# Side-chain preferences of a minibinder for an EF-Tu C-terminal domain protein

A phenylalanine on a beta strand, with a leucine and a proline nearby, marked the binding site on the target, a translation elongation factor EFTu/EF1A C-terminal domain-containing protein from Chryseobacterium. The binder was a helical minibinder of 88 residues.

Target sequence: MKIKPNFTALLTYLPAKDGVKTTPVSSGYRSSIKFPFDLELYIGVQTFAETDLVFPGDTVTAEIALLKSDYVTGKIYEGLDFDFFEGENLIGHGVVTKVI

Starting design: SEEDDREIERAIRSLRRLVAYQRDEEEMKLYSIEDQVGLRIMALELIGSALRRLRRSGSPFFERYFRELTELHEKVLEVGEDIARKAQ

Modelled complex:
Amino acid sequence: MKIKPNFTALLTYLPAKDGVKTTPVSSGYRSSIKFPFDLELYIGVQTFAETDLVFPGDTVTAEIALLKSDYVTGKIYEGLDFDFFEGENLIGHGVVTKVI
Amino acid sequence: SEEDDREIERAIRSLRRLVAYQRDEEEMKLYSIEDQVGLRIMALELIGSALRRLRRSGSPFFERYFRELTELHEKVLEVGEDIARKAQ
């Protein structure tokens, strides 16, 4: 079950805060992505080439693979901003840097 | 190989951050005991992976990497003892 990446993005993980925290994550981490053009959330698998772990507060480049991408494939472009979540908790922001 | 060395060094850097993170009392206050156990497991998995790569690598830096990884392992064990005390 290989899922090809859809785009590369620069991700900014929010620092840990009262009531909203995440542990560090590794490649394969699945988060819910919110694009500004769609109310639906998409599951994106994050893969990091430059580090084994990403900590709250880090900025990191990642490849993003969307589990169900048919809807959005043509709407993703370089410079597209998005948010990503763990459950209902906002955990970071991203910007598309390269469409694959 | 040089790629193996780079990956081992990357793992060591990530482990140093993770161990320091787990020992930071202000940060750990934000986490449940269950989450703290998860951080320890994450560290152990990364150490095991790095040691496996090191054993297969033929690296001229074997002794240094092995020492660094075993020192990190000892620190992770210390964290585990602290978590066990808190859980009781």

All structures were predicted, and every binding outcome was inferred from them without any measurement.

In the starting model, binder helix 1 lay across target L53 and F55 and reached the loop from A49 to D52. Helix 2 and the loop after it met target A16 and K21 to T23, while helix 3 covered T23, P24 and L53. Each variant was made from the best design so far and compared with it.

## Helix 1 and the surface around target F55

The predicted outcome for R17->K with L18->K, taking the starting design as the point of comparison, was a loss. Binder R17 had rested against target F55 and formed a salt bridge with D58, and L18 had covered L53 and F55. The variant could not be placed reliably on the target. A charge on that nonpolar surface may have been costly, as may the loss of arginine's flat guanidinium group, but the two effects were not separated.

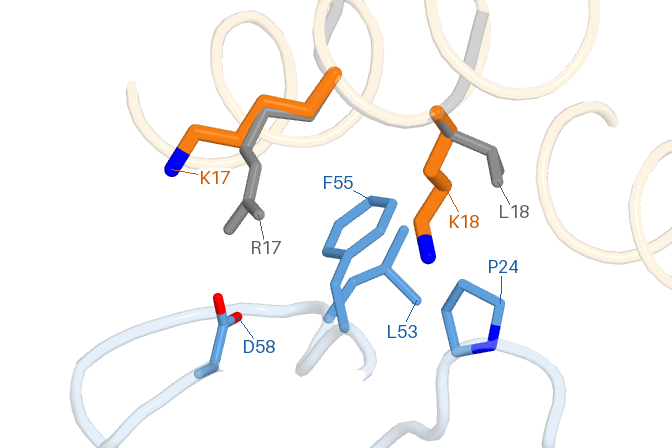
R17->K and L18->K are overlaid on the earlier design's pose, with old side chains in gray, new ones in orange and target P24, L53, F55 and D58 in blue. These views use one predicted model apiece and draw its polar contacts as dashes; some don't hold up in repeat predictions, and the text doesn't count them.

Versus the starting design, Y21->S with S32->E was predicted to bind far worse. Binder Y21 had spanned target P24 and F55, whereas S32 had no consistent partner, and the variant gave no dependable binding geometry. Removal of the large ring was a plausible cause, although the new glutamate could also have contributed.

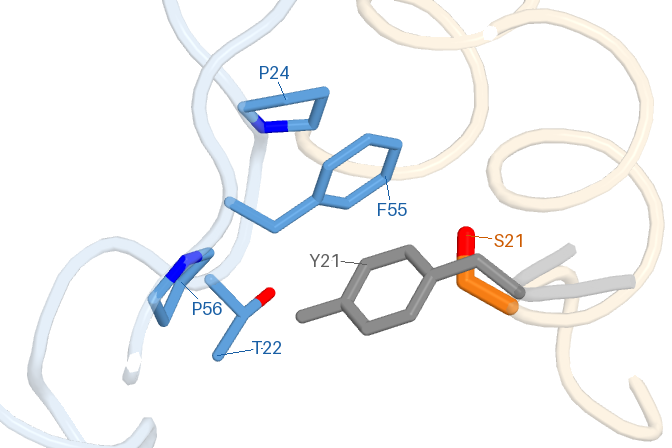
Y21->S is shown with target T22, P24, F55 and P56.

## Helix 3 across target T23, P24 and L53

L46->F likely made the binder neither tighter nor looser than the starting design in the prediction. The phenylalanine kept leucine's contact with target L53 and added D52, while binder Y31 lost touch with target K21, and binder M42 with L53. The larger ring seemed to fit without net benefit and was not kept.

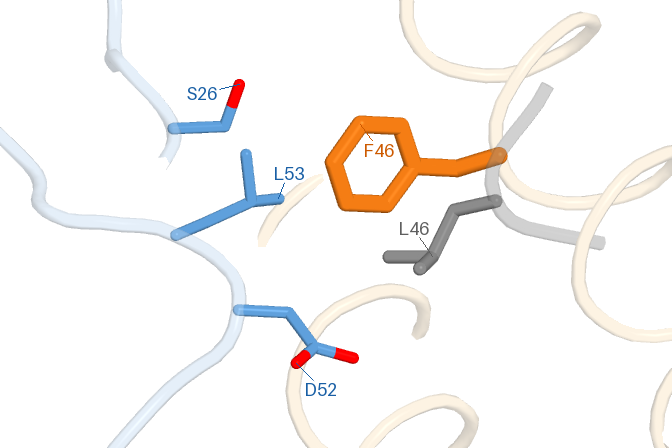
L46->F is shown with target S26, D52 and L53.

For I33->R with D35->E, the computed outcome against the starting design was a wash. Binder position 33 had no lasting target contact in either form, and position 35 exchanged its contact with target T23 for a salt bridge to K21. Binder S14 and L30 gained contacts, while M42 lost target P24. An exposed ion pair competes with water, which may explain the lack of benefit, and neither mutation was retained.

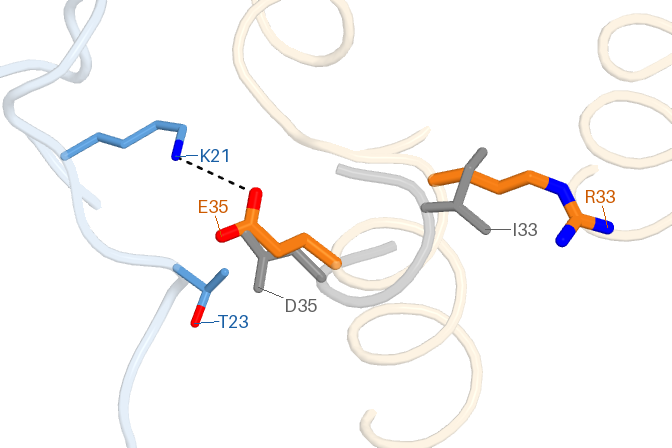
I33->R and D35->E are shown with target K21 and T23.

Versus the starting design, L39->M was predicted to bind far better, and this variant became the best design so far. Methionine lay against target T23 and P24, just as leucine had. Elsewhere, binder L30 gained target K17 and binder Y31 lost target K21. These contacts did not explain so large a gain, though a longer, unbranched side chain may have followed the surface more closely.

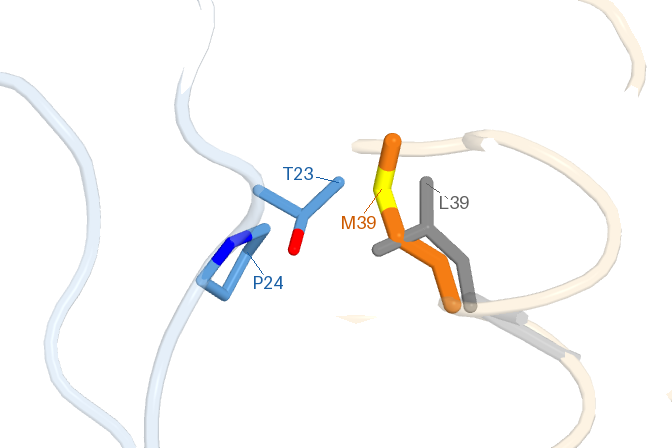
L39->M is shown with target T23 and P24.

## The target surface from A49 to D58

R17->D was expected to make the binder far looser than the best design so far. Arginine had engaged target F55 and D58, and with aspartate no reliable complex emerged. The short acidic side chain probably could not cover the ring, and it would have faced a like charge at D58.

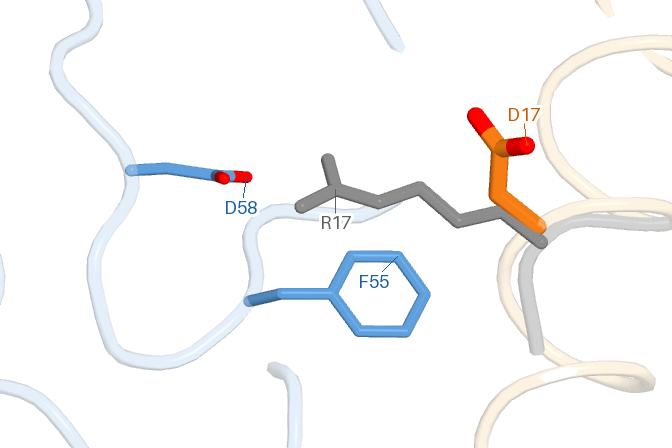
R17->D is overlaid on the earlier design's pose beside target F55 and D58.

The modelled outcome for R10->T, set against the best design so far, was essentially no change. Binder R10 had hydrogen-bonded to the backbone of target A49, lain along E50 to D52 and formed a salt bridge with D52. Threonine touched only T51, which suggested that the lost polar contacts had been worth little overall. R10 stayed in the design.

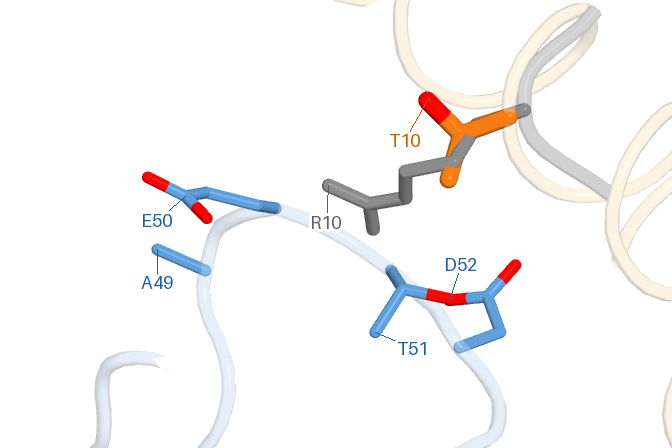
R10->T is shown with target A49, E50, T51 and D52.

Compared with the best design so far, R17->V bound far worse in the prediction. Arginine's contacts with target F55 and D58 gave way to an uncertain placement of the binder. Because valine is neutral, charge repulsion could not account for every loss at this position. The site appeared to need arginine's reach, its positive charge or both.

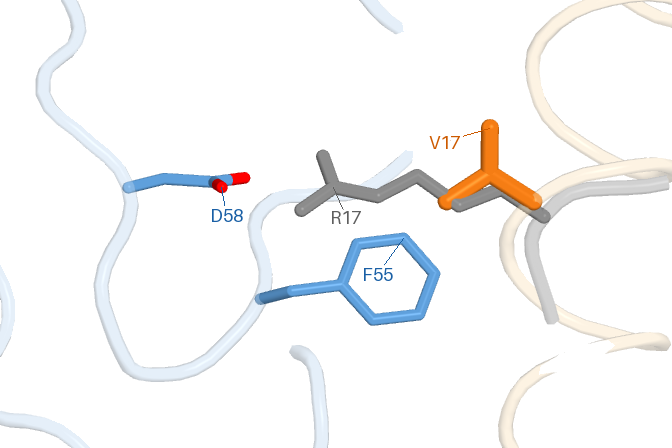
R17->V is overlaid on the earlier design's pose beside target F55 and D58.

M42->D made for a far looser predicted binder than the best design so far. Methionine had bridged target P24 and L53, whereas aspartate only grazed P24. The mutation probably removed nonpolar packing and left a carboxylate where it would be poorly hydrated.

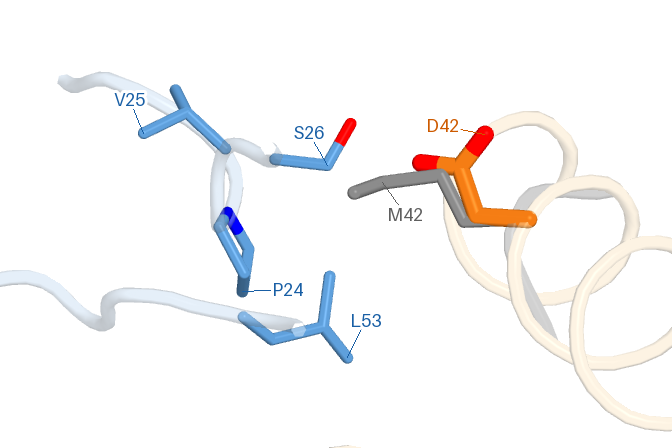
M42->D is shown with target P24, V25, S26 and L53.

For A11->Y, the predicted result relative to the best design so far was a loss. The backbone of binder A11 had hydrogen-bonded to target D52, and tyrosine merely leaned against that residue. Binder S14 also lost its hydrogen bond to the D52 backbone, and binder L46 lost its D52 contact. The bulky ring may have held helix 1 away from the target loop.

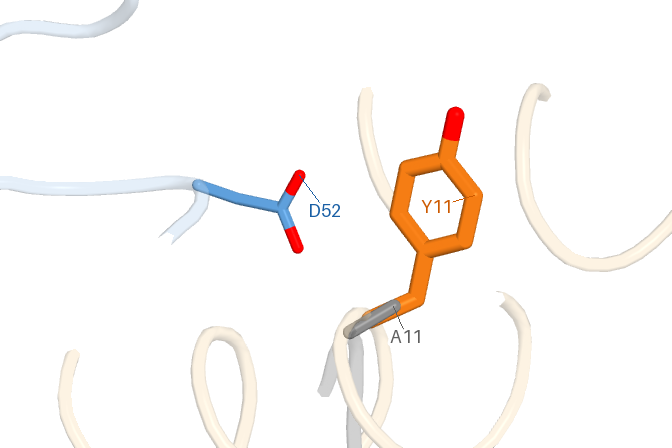
A11->Y is shown with target D52.

Versus the best design so far, L18->F was computed to bind about equally well. Both side chains sat against target L53 and F55, so the position appeared to accept either an aliphatic or an aromatic group of substantial size. Leucine was retained.

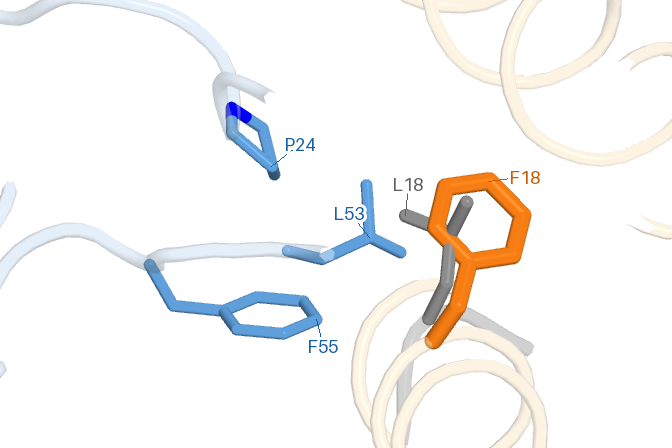
L18->F is shown with target P24, L53 and F55.

E7->A was predicted to make the binder tighter than the best design so far, and it was carried forward with M39. Glutamate had made no persistent target contact, and alanine only brushed target D52. Binder Y31 regained target K21, while R10 lost its hydrogen bond to the A49 backbone. Direct contacts offered little explanation, but removing a negative charge may have eased repulsion from target E50 and D52.

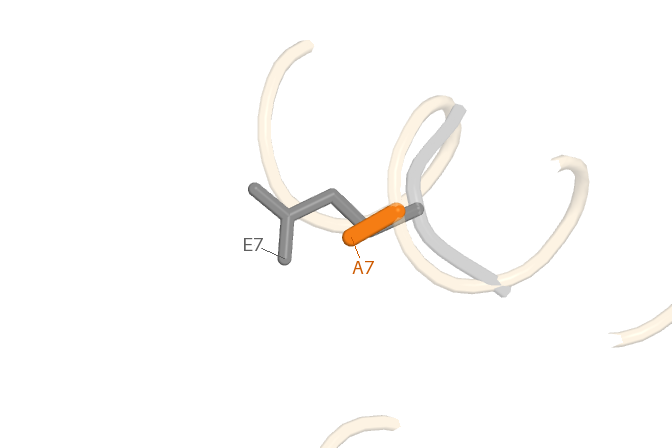
E7->A is shown with no target residue near enough to be drawn.

## The target loops on either side of the strands

The computed outcome for A11->Y with L30->W, against the best design so far, was a large loss. Tyrosine again replaced the backbone hydrogen bond to target D52 with simple packing, while tryptophan touched target A16 and K17 as leucine had. Binder S14 lost its hydrogen bonds to target T51 and the D52 backbone, and R10 lost E50. The disruption resembled that from A11->Y alone, but the share due to tryptophan was not isolated.

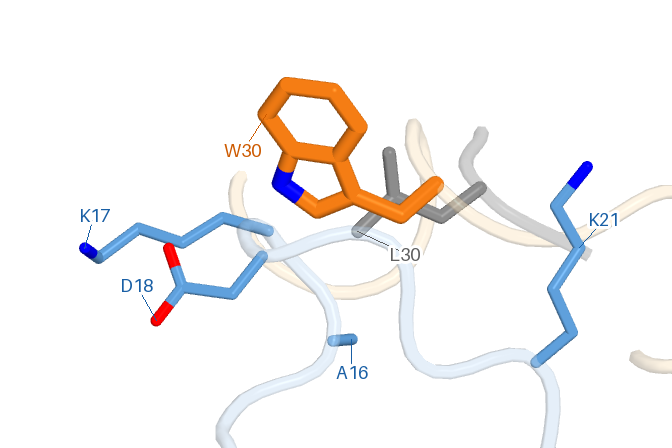
L30->W is shown with target A16, K17, D18 and K21.

Relative to the best design so far, Y21->M was modelled as binding about equally well and was not adopted. Methionine preserved the contacts with target P24 and F55, and binder S14 gained a hydrogen bond to the L53 backbone. Taken with the earlier serine variant, this suggested that nonpolar bulk mattered more here than aromaticity or a hydroxyl group.

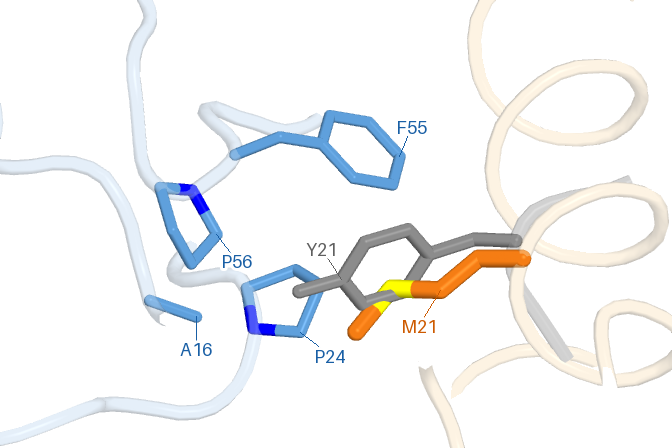
Y21->M is shown with target A16, P24, F55 and P56.

M39->L with L46->M was expected to leave the binder far looser than the best design so far. Position 39 still met target T23 and P24, and position 46 kept L53 but lost D52. Binder R10 gained contact with D52, but the A11 hydrogen bond to D52 and the contact between binder D35 and target T23 disappeared. Undoing the favorable L39->M mutation could account for the loss, although a cost from M46 was not excluded.

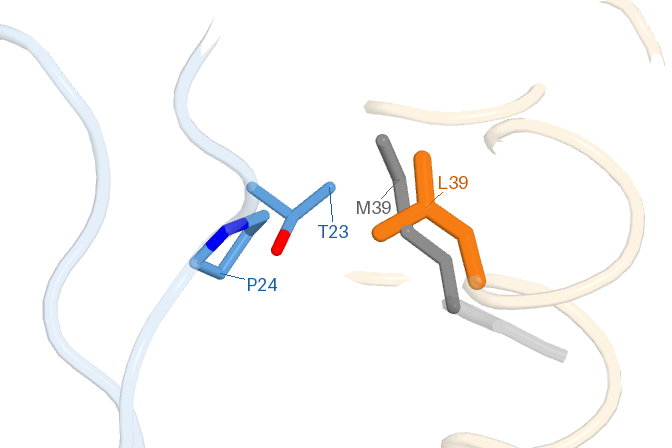
M39->L is shown with target T23 and P24.

For E27->L with V76->F, the predicted outcome against the best design so far was a gain, and both mutations were carried forward. Binder position 27 made only glancing contact with target A16 before and after, and position 76, on helix 4, had no regular partner on the target. Binder S14 gained a hydrogen bond to the backbone of target L53. The contacts at the mutated sites did not explain the gain. An effect on the binder's own fold was possible, and neither mutation could be credited alone.

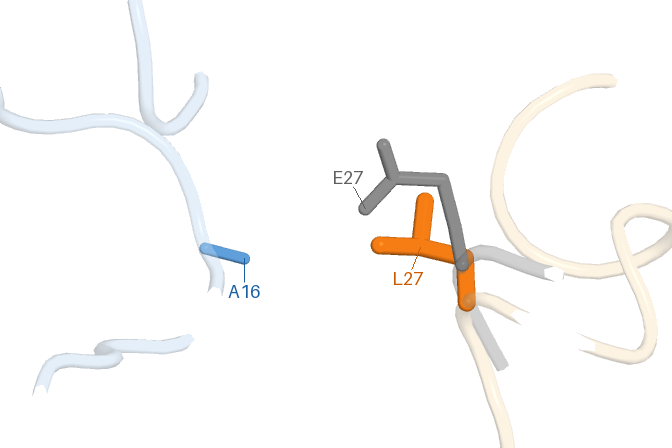
E27->L is shown with target A16.

Versus the best design so far, R10->K with L18->V was predicted to bind far worse. In that design R10 only skimmed target A49 to D52, whereas lysine hydrogen-bonded to the A49 backbone and touched T51. Valine kept target F55 but no longer reached L53, and binder S14 lost its bond to the L53 backbone. Since position 10 had tolerated threonine, the shorter, beta-branched valine was the likelier cause, though it was not tested alone.

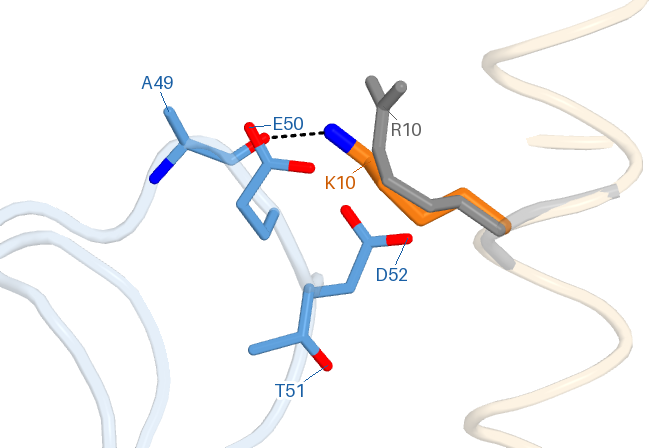
R10->K is shown with target A49, E50, T51 and D52.

## The interface as a whole

The best design overall carried E7->A, E27->L, L39->M and V76->F. It was predicted to bind far better than the starting design, with a confidently modelled interface.

Final design: SEEDDRAIERAIRSLRRLVAYQRDEELMKLYSIEDQVGMRIMALELIGSALRRLRRSGSPFFERYFRELTELHEKFLEVGEDIARKAQ

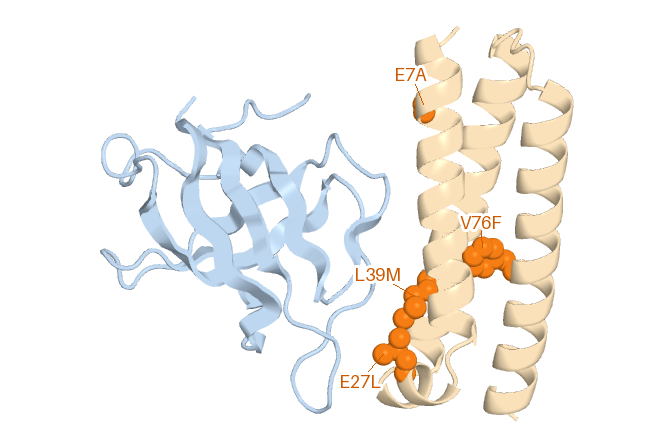
The final complex is shown with the target in pale blue, the binder in pale orange and the side chains that differ from the start as orange spheres.

The predictions favored a binder that covered target P24, L53 and F55 with sizeable nonpolar side chains. Leucine or phenylalanine served at binder positions 18 and 46, tyrosine or methionine at 21, and methionine at 42. At position 39, over target T23 and P24, methionine was strongly preferred to leucine. Arginine was favored at position 17, where it could both lie against F55 and pair with D58.

Around this core, the models favored a small residue at binder position 11, whose backbone bonded to target D52, and alanine over glutamate at position 7. Leucine at 27 and phenylalanine at 76 were supported only as a pair. Binder S14 and Y31 supplied hydrogen bonds but were never varied, and L30 and D35 lined the target loop from A16 to T23.

The predictions argued against short or acidic replacements for binder R17, aspartate at 42 and a bulky ring at 11. On the weaker evidence of paired mutations, they also disfavored lysine or valine at 18 and serine at 21. Peripheral salt bridges from positions 10 and 35 brought no evident advantage, so close nonpolar fit and the arginine facing target D58 were the features most worth preserving.